Today's target is a DUF4878 domain-containing protein from an unclassified Chryseobacterium, and the binder is a nanobody, a single antibody domain that reaches its target mainly through three loops, CDR1, CDR2 and CDR3. Nothing I describe was made or tested in a laboratory: the structures and the binding outcomes are all computed.

Target sequence: MSCQKKENNSNNEPLIAVIKLNSAEEIKNFKEALNYLDVDKVYSKYSKPLGITPEEYWKELVNTSYQFSRDKKFTNVFKYYDYNIITEKKDENECLINFIPYKNGLKSVTYTLNFKDGKWKIINIDYMP

Starting nanobody: QVQLAESGGGLVQAGGSLRLSCAASGRTFSIIEMGWFRQAPGKERDFVAGIIVAFGLTYYADSVKGRFTITRDNYKNTLYLQMDSLKPEDTAVYYCKGNVYLFSRGKFADVWGQGTLVTVSS

This is the structural model for those sequences.
Amino acid sequence: MSCQKKENNSNNEPLIAVIKLNSAEEIKNFKEALNYLDVDKVYSKYSKPLGITPEEYWKELVNTSYQFSRDKKFTNVFKYYDYNIITEKKDENECLINFIPYKNGLKSVTYTLNFKDGKWKIINIDYMP
Amino acid sequence: QVQLAESGGGLVQAGGSLRLSCAASGRTFSIIEMGWFRQAPGKERDFVAGIIVAFGLTYYADSVKGRFTITRDNYKNTLYLQMDSLKPEDTAVYYCKGNVYLFSRGKFADVWGQGTLVTVSS
């Protein structure tokens, strides 16, 4: 499944994966979240300096963010209705989804997704403060 | 054995500004996330602002967006909260919280400061 530059929902399977990852994290359903997340690719750069697994780092970060921002601000940042969403195809099996907030003060969040085994998974997340 | 020490609280008139500081000290640790909470008399402790250190990602409660700014000084291991356009409803004890990884214990820990009082008079 390809993704295209910004347009009206016509190729939104990668976007659905992002939404489902964030929804699963919000309720701490880590098993469900792993359907949409390559935890090793996204979190190994953060876990390695600590000498722990990417999964350990990921779970702690999700738990901590929920404890800090109980009003679900983190989740609301990723609701697609609040953003300009720009998709960019890098190749046949990889695309980027950029969320550019205009209300919340974040400059952008970029998800990199890879299509493998019939589904899209997040393999990188870049936060631009 | 990580300690957080808040400072910078005081009395200020509505419309004024204050800057709170939270200094982190102790044995070997890494900071994952830090933030500010506040507790007004008779109320629960509420989230104010936070930062995920590795990402540089800041986030705020709706009640303080546009008025408060959270920043961090890596060299001093210090978190700041710049509070502008203060209102009487901002009156509270402000607490610093950190989620840290303790290398000597191989585990994560939550750490709270003792609090600093901010009073905003009308």

Residues are numbered straight along each chain, not by an antibody scheme.

In its modelled pose, the starting design sat mostly against target helices. In CDR1, the binder's I32 met target Y57, and E33 lay against T64 and F68. In CDR2, F55 touched Y46, L61 and Y127, while Y59 covered F68. In CDR3, N99 hydrogen-bonded to E60, Y101 lay against L50 and I52, F103 met L50, and F108 reached I52 and E60. One awkward feature was the binder's D110, which sat near E60 with the same negative charge.

Each mutant was compared with the best design so far, and its edits were kept only if it was predicted to do better.

## Mutant 1: Y59->I and F103->R

It would seem that Y59->I in CDR2 with F103->R in CDR3 left predicted affinity for the target lower. Y59 had covered target F68; I59 met F74 instead. F103 had rested on L50, and R103 found no steady partner. E33 gained a hydrogen bond to T64, but that evidently didn't compensate. Isoleucine is smaller than tyrosine and has no ring, which may have cost contact at F68. Neither edit was kept.

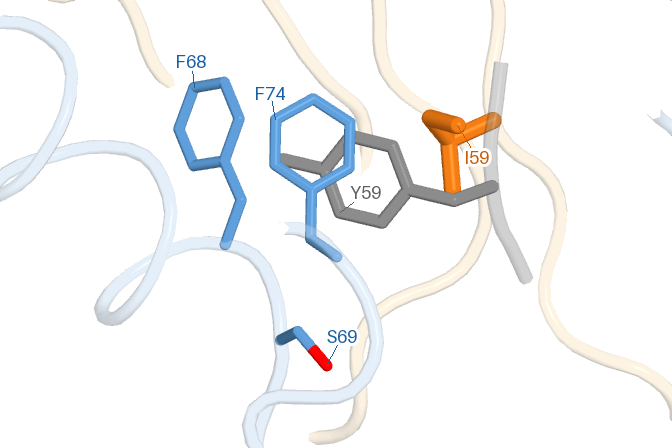
Y59->I, with the old side chain in gray, the new one in orange and target residues F68, S69 and F74 in blue. In every panel, a dashed line is a polar contact in that particular model; the description keeps to bonds found in a majority of the models.

## Mutant 2: S30->G and N99->R

The mutant with S30->G in CDR1 and N99->R in CDR3 was predicted to outbind the best design so far. N99 had hydrogen-bonded to target E60 and touched T64. R99 formed a salt bridge with E60 and stayed against T64. Position 30 only grazed L50 before and after. Pairing a positive arginine with a negative glutamate is a likely reason for the gain, though the edits weren't separated. Both were carried forward.

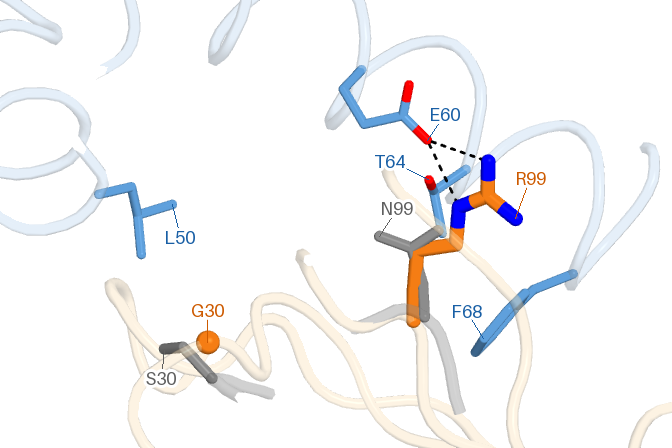
N99->R and S30->G, shown with target residues L50, E60, T64 and F68.

## Mutant 3: E33->Y and F108->N

If E33->Y in CDR1 and F108->N in CDR3 were made together, the prediction was that the binder would bind the target far worse. E33 had hydrogen-bonded to target S65 and sat against T64 and F68; F108 had covered I52 and E60. The model gave no pose for the mutant that could be trusted, so its new contacts can't be read. Swapping a greasy ring for small, polar asparagine probably hurt at 108. The best design so far stayed put.

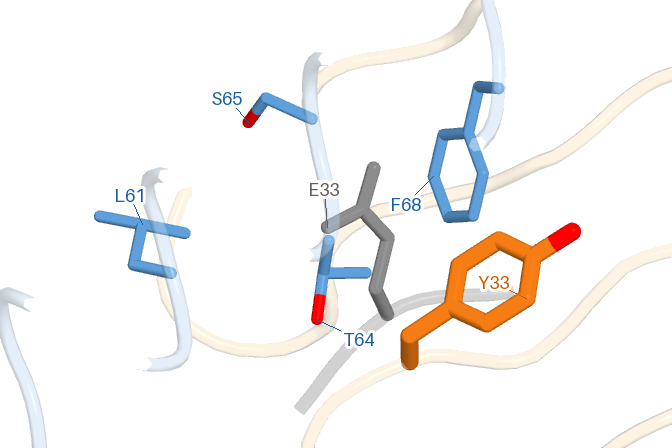
E33->Y beside target residues L61, T64, S65 and F68.

## Mutant 4: F29->V and G30->V

Annotation for F29->V with G30->V, neighbors in CDR1: strongly affinity-reducing, by prediction. F29 had lain against target P49 and L50, and V29 held neither steadily. V30 did pick up L50, which G30 had only brushed, and R99 gained contact with F68. Valine is much smaller than phenylalanine, so lost reach at 29 is a plausible part of the trouble. Both edits were dropped.

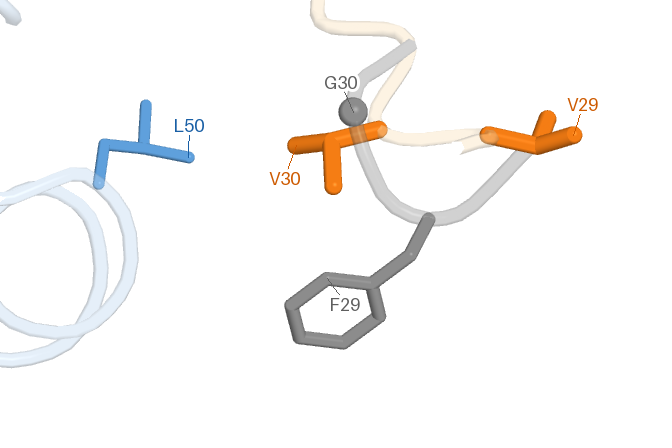
F29->V and G30->V near target L50, with the old binder laid onto the new pose.

## Mutant 5: I32->V and Y59->L

Relative to the best design so far, I32->V in CDR1 and Y59->L in CDR2 were predicted to make the interaction with the target weaker. I32 had touched target Y57, E60 and L61; the shorter V32 kept only Y57. Y59 had spanned F68, S69 and F74, while L59 merely grazed F74. Both new side chains are smaller, which probably explains the thinner contact. The edits were set aside.

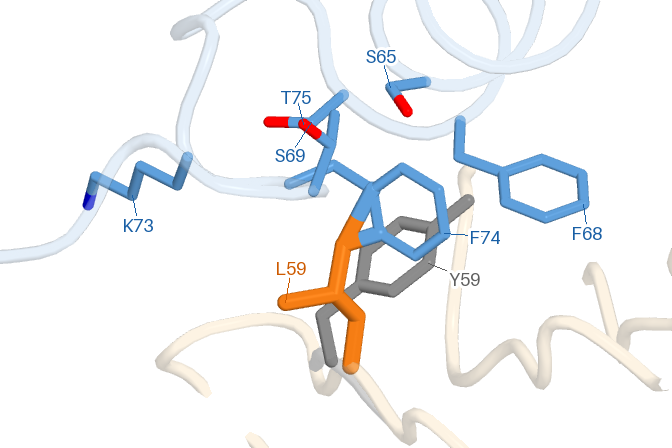
Y59->L with target residues S65, F68, S69, K73, F74 and T75.

## Mutant 6: A54->P and A109->G

Swapped into the best design so far, A54->P in CDR2 and A109->G in CDR3 were predicted to boost binding to the target. Yet P54 met target Y46 just as A54 had, and position 109 had no steady contact either way. The changes came nearby: I52 gained S65 and Y66, and E33 traded its hydrogen bond to S65 for one to the backbone of Y66. The contacts don't settle which edit mattered. Both were carried forward.

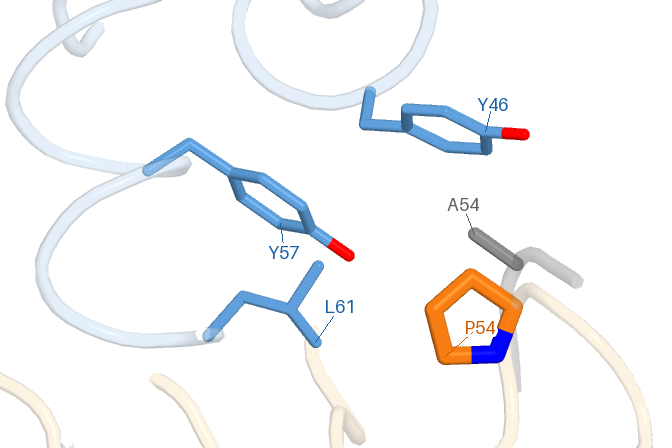
A54->P in the company of target residues Y46, Y57 and L61.

## Mutant 7: G30->Q and Y101->V

It would seem that G30->Q in CDR1 with Y101->V in CDR3 left predicted affinity for the target far lower. V101 still touched L50 and I52, as Y101 had, and Q30 only skimmed L50, as G30 had. But the whole pose shifted: F29 lost P49 and L50, and E33 lost its hydrogen bond to the backbone of Y66. Valine lacks tyrosine's ring and bulk, so it may have filled that spot poorly. Neither edit was kept.

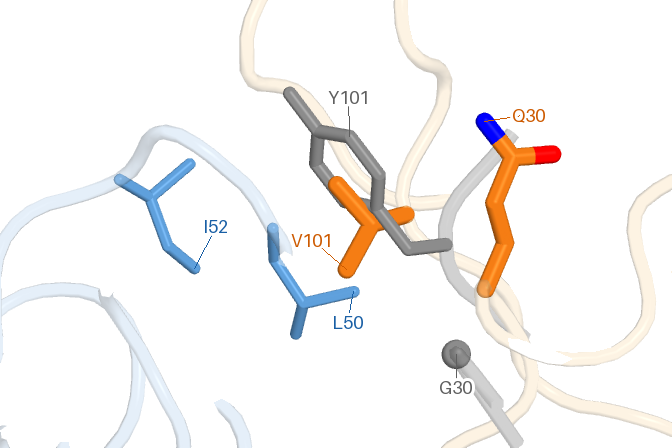
Y101->V and G30->Q, drawn with target residues L50 and I52.

## Mutant 8: P54->S and F108->L

The mutant with P54->S in CDR2 and F108->L in CDR3 was predicted to underperform the best design so far by a wide margin. P54 had rested on target Y46, and F108 on I52, Y57 and E60. The mutant's pose was too uncertain to say what replaced those contacts. Leucine is greasy too, but it has no aromatic ring, which may matter at 108. The best design so far was unchanged.

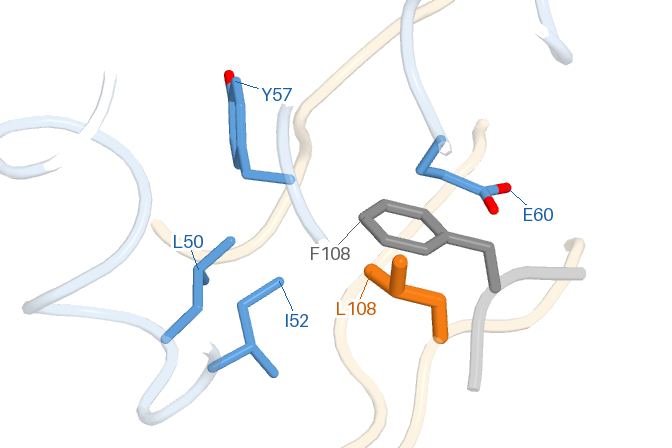
F108->L and the target residues L50, I52, Y57 and E60.

## Mutant 9: M34->E and F55->L

If M34->E in CDR1 and F55->L in CDR2 were made, the binder was predicted to bind the target better. That is surprising from the contacts. F55 had touched target Y46, L61 and Y127, and L55 kept only Y127. Position 34 barely met F68 before or after. L57 did gain K107, but Y59 lost a hydrogen bond to the backbone of F68. The listed contacts don't explain the gain, and the pair can't be split. Both edits were carried forward.

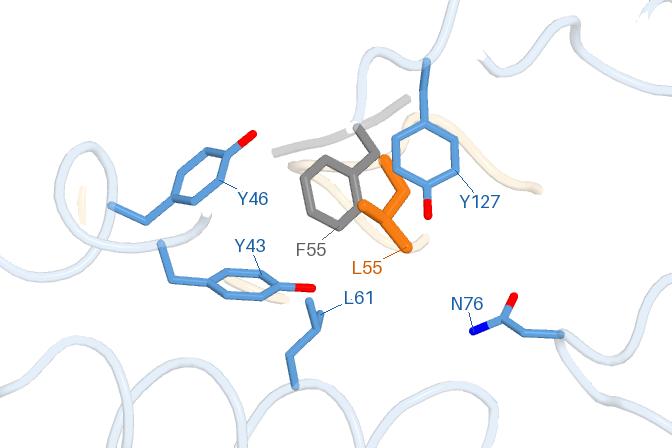
F55->L with target residues Y43, Y46, L61, N76 and Y127.

## Mutant 10: F29->W and Y101->M

Annotation for F29->W with Y101->M, in CDR1 and CDR3: predicted to be strongly affinity-reducing. W29 kept target P49 but lost L50. M101 still met L50 and I52, just as Y101 had. Elsewhere I32 lost E60 and L61, and L57 lost K107. Tryptophan is bulkier than phenylalanine and may have fitted less well, though M101 could share the blame. Both edits were dropped.

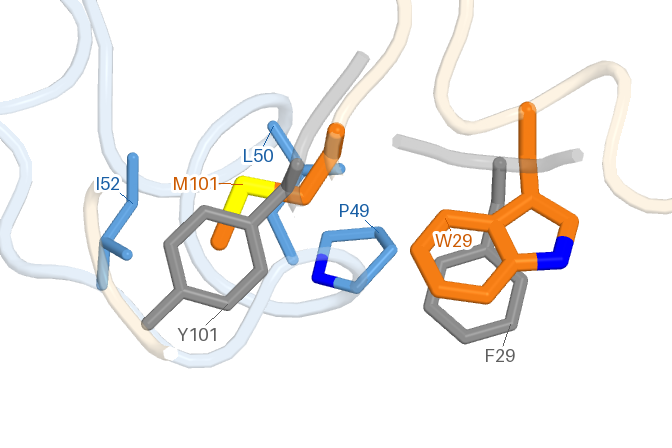
Y101->M and F29->W around target residues P49, L50 and I52.

## Mutant 11: R99->Y and F103->L

Relative to the best design so far, R99->Y and F103->L, both in CDR3, were predicted to make the interaction with the target neither stronger nor weaker. R99 had a salt bridge with E60; Y99 had a hydrogen bond to E60 instead, kept T64 and F68, and added Q67. L103 lost F103's contact with L50. Tyrosine can both hydrogen-bond and offer a broad ring, which may be why it stood in for arginine. With no gain, the best design so far remained.

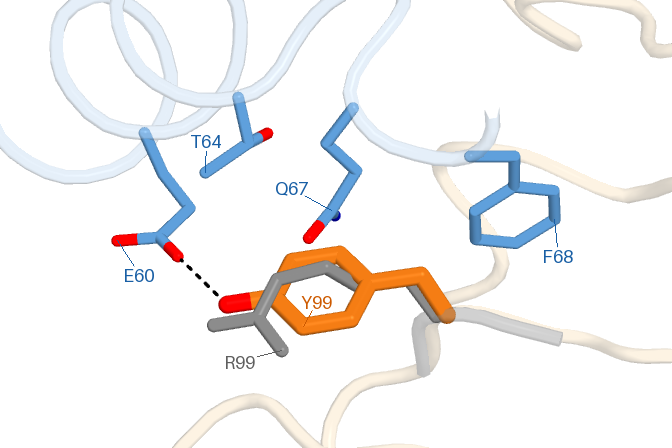
R99->Y facing target residues E60, T64, Q67 and F68.

## Mutant 12: E34->I and F108->L

Swapped into the best design so far, E34->I in CDR1 and F108->L in CDR3 were predicted to impair binding to the target badly. E34 had only grazed F68, whereas F108 had covered I52, Y57 and E60. Again no trustworthy pose emerged. The loss of the ring at 108 is a reasonable suspect, but E34 changed too. Neither edit was kept.

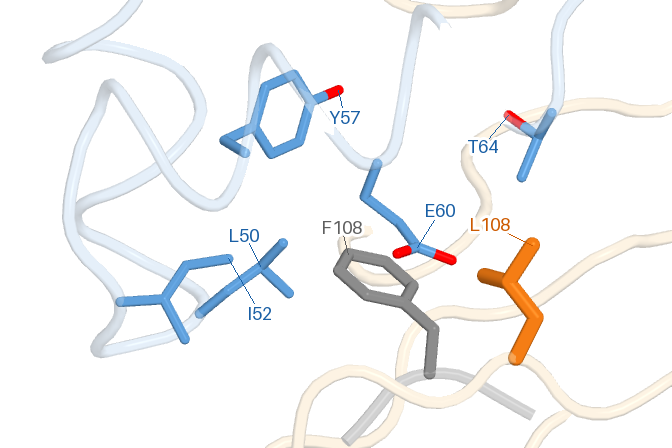
F108->L alongside target residues L50, I52, Y57, E60 and T64.

## Mutant 13: F29->D and L55->F

It would seem that F29->D in CDR1 with L55->F in CDR2 left predicted affinity for the target where it was. D29 only brushed P49 and L50, which F29 had covered. F55 touched Y43, Y46, L61 and Y127, where L55 had met Y127 alone. Perhaps the larger ring at 55 made up for the small, charged side chain at 29, but the pair can't tell us. The best design so far stayed as it was.

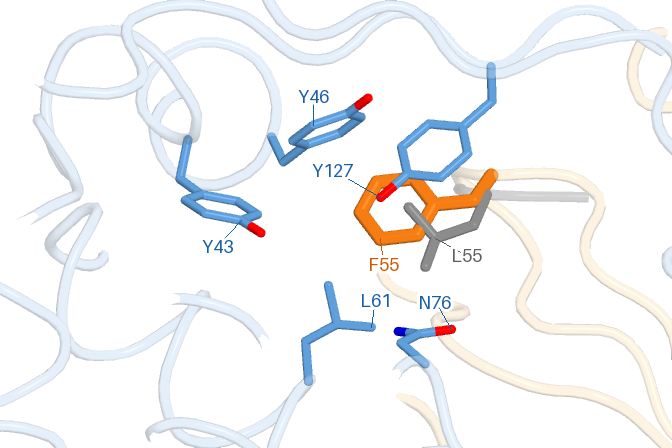
L55->F and its surroundings, target residues Y43, Y46, L61, N76 and Y127.

## Mutant 14: F29->Y and Y59->F

The mutant with F29->Y in CDR1 and Y59->F in CDR2 was predicted to underperform the best design so far. Y29 kept L50 but lost P49. Y59 had covered Y66, S69 and F74; F59 just grazed S65 and N104. Phenylalanine keeps the ring but lacks tyrosine's polar hydroxyl, which may have mattered here. Both edits were set aside.

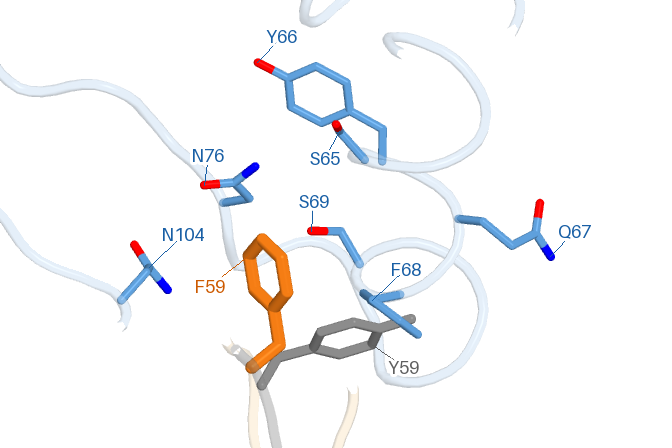
Y59->F among target residues S65, Y66, Q67, F68, S69, N76 and N104.

## Mutant 15: I52->H and F108->H

If I52->H in CDR2 and F108->H in CDR3 were made, the binder was predicted to bind the target far worse. I52 had touched target S65 and Y66, and F108 had held I52, Y57 and E60. The mutant's pose couldn't be relied on. Histidine is more polar than either original side chain, a likely poor match for these greasy contacts. Neither edit was kept.

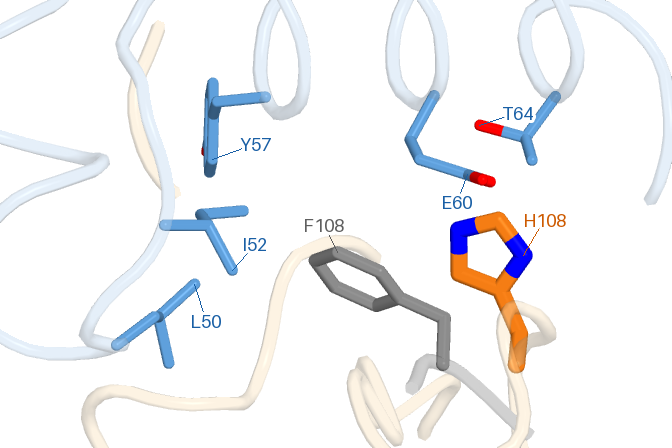
F108->H with target residues L50, I52, Y57, E60 and T64.

## Mutant 16: L57->F and Y101->W

Annotation for L57->F with Y101->W, in CDR2 and CDR3: strongly affinity-reducing, again by prediction. L57 had met K107 and Y127; F57 moved to F78 and V109, and neighboring L55 lost Y127. W101 kept L50 and I52, as Y101 had. The bulkier phenylalanine may have disturbed this edge of CDR2, though W101 could also have contributed. Both edits were dropped.

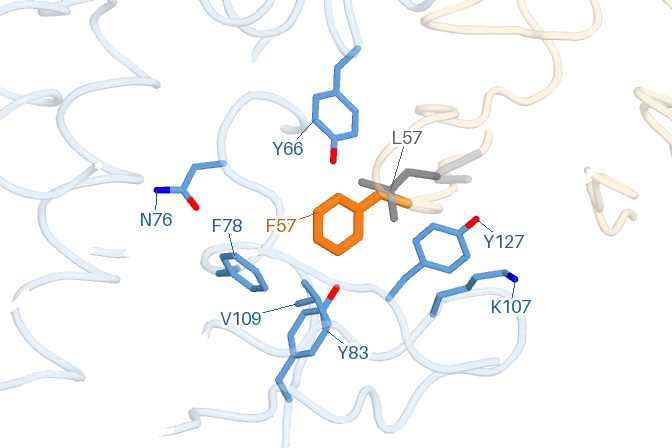
L57->F near target residues Y66, N76, F78, Y83, K107, V109 and Y127.

## Where the design ended up

The best design overall was the one from mutant 9. It carries S30->G, N99->R, A54->P, A109->G, M34->E and F55->L, and is predicted to bind far better than the start.

Final nanobody: QVQLAESGGGLVQAGGSLRLSCAASGRTFGIIEEGWFRQAPGKERDFVAGIIVPLGLTYYADSVKGRFTITRDNYKNTLYLQMDSLKPEDTAVYYCKGRVYLFSRGKFGDVWGQGTLVTVSS

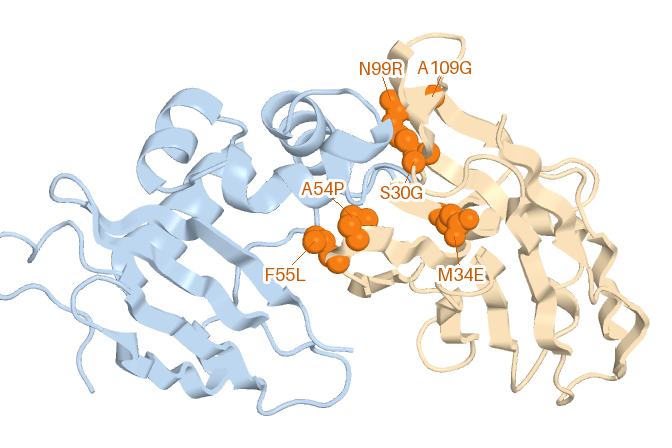
The whole final complex, with the target in pale blue, the binder in pale orange and the side chains that differ from the start as orange spheres.

## What this target wants from a binder

The predictions favor an aromatic residue at CDR3's F108, against target I52, Y57 and E60: asparagine, leucine and histidine all came with large losses, though always beside another edit. They also favor keeping Y101 on L50 and I52, since valine, methionine and tryptophan fared badly in pairs even while holding those contacts. Y59 looks worth keeping whole, because isoleucine, leucine and phenylalanine all came with losses.

Opposite the acidic E60, position 99 seems to want a partner for that charge: arginine did well, and tyrosine held level. In CDR1, E33 and I32 are best left alone on present evidence. F29 is less clear: valine, tryptophan and tyrosine came with losses, yet aspartate broke even beside L55->F.

In CDR2, the predictions favor greasy I52 and L57, and proline at 54. Position 55 accepted leucine or phenylalanine, so more contact there didn't guarantee tighter predicted binding. F103 tolerated leucine, while arginine there came with a loss. What to avoid, then, is polar or shrunken side chains at the greasy contacts, and extra bulk at 57. Because every mutant carried two edits, these remain leads to test one at a time.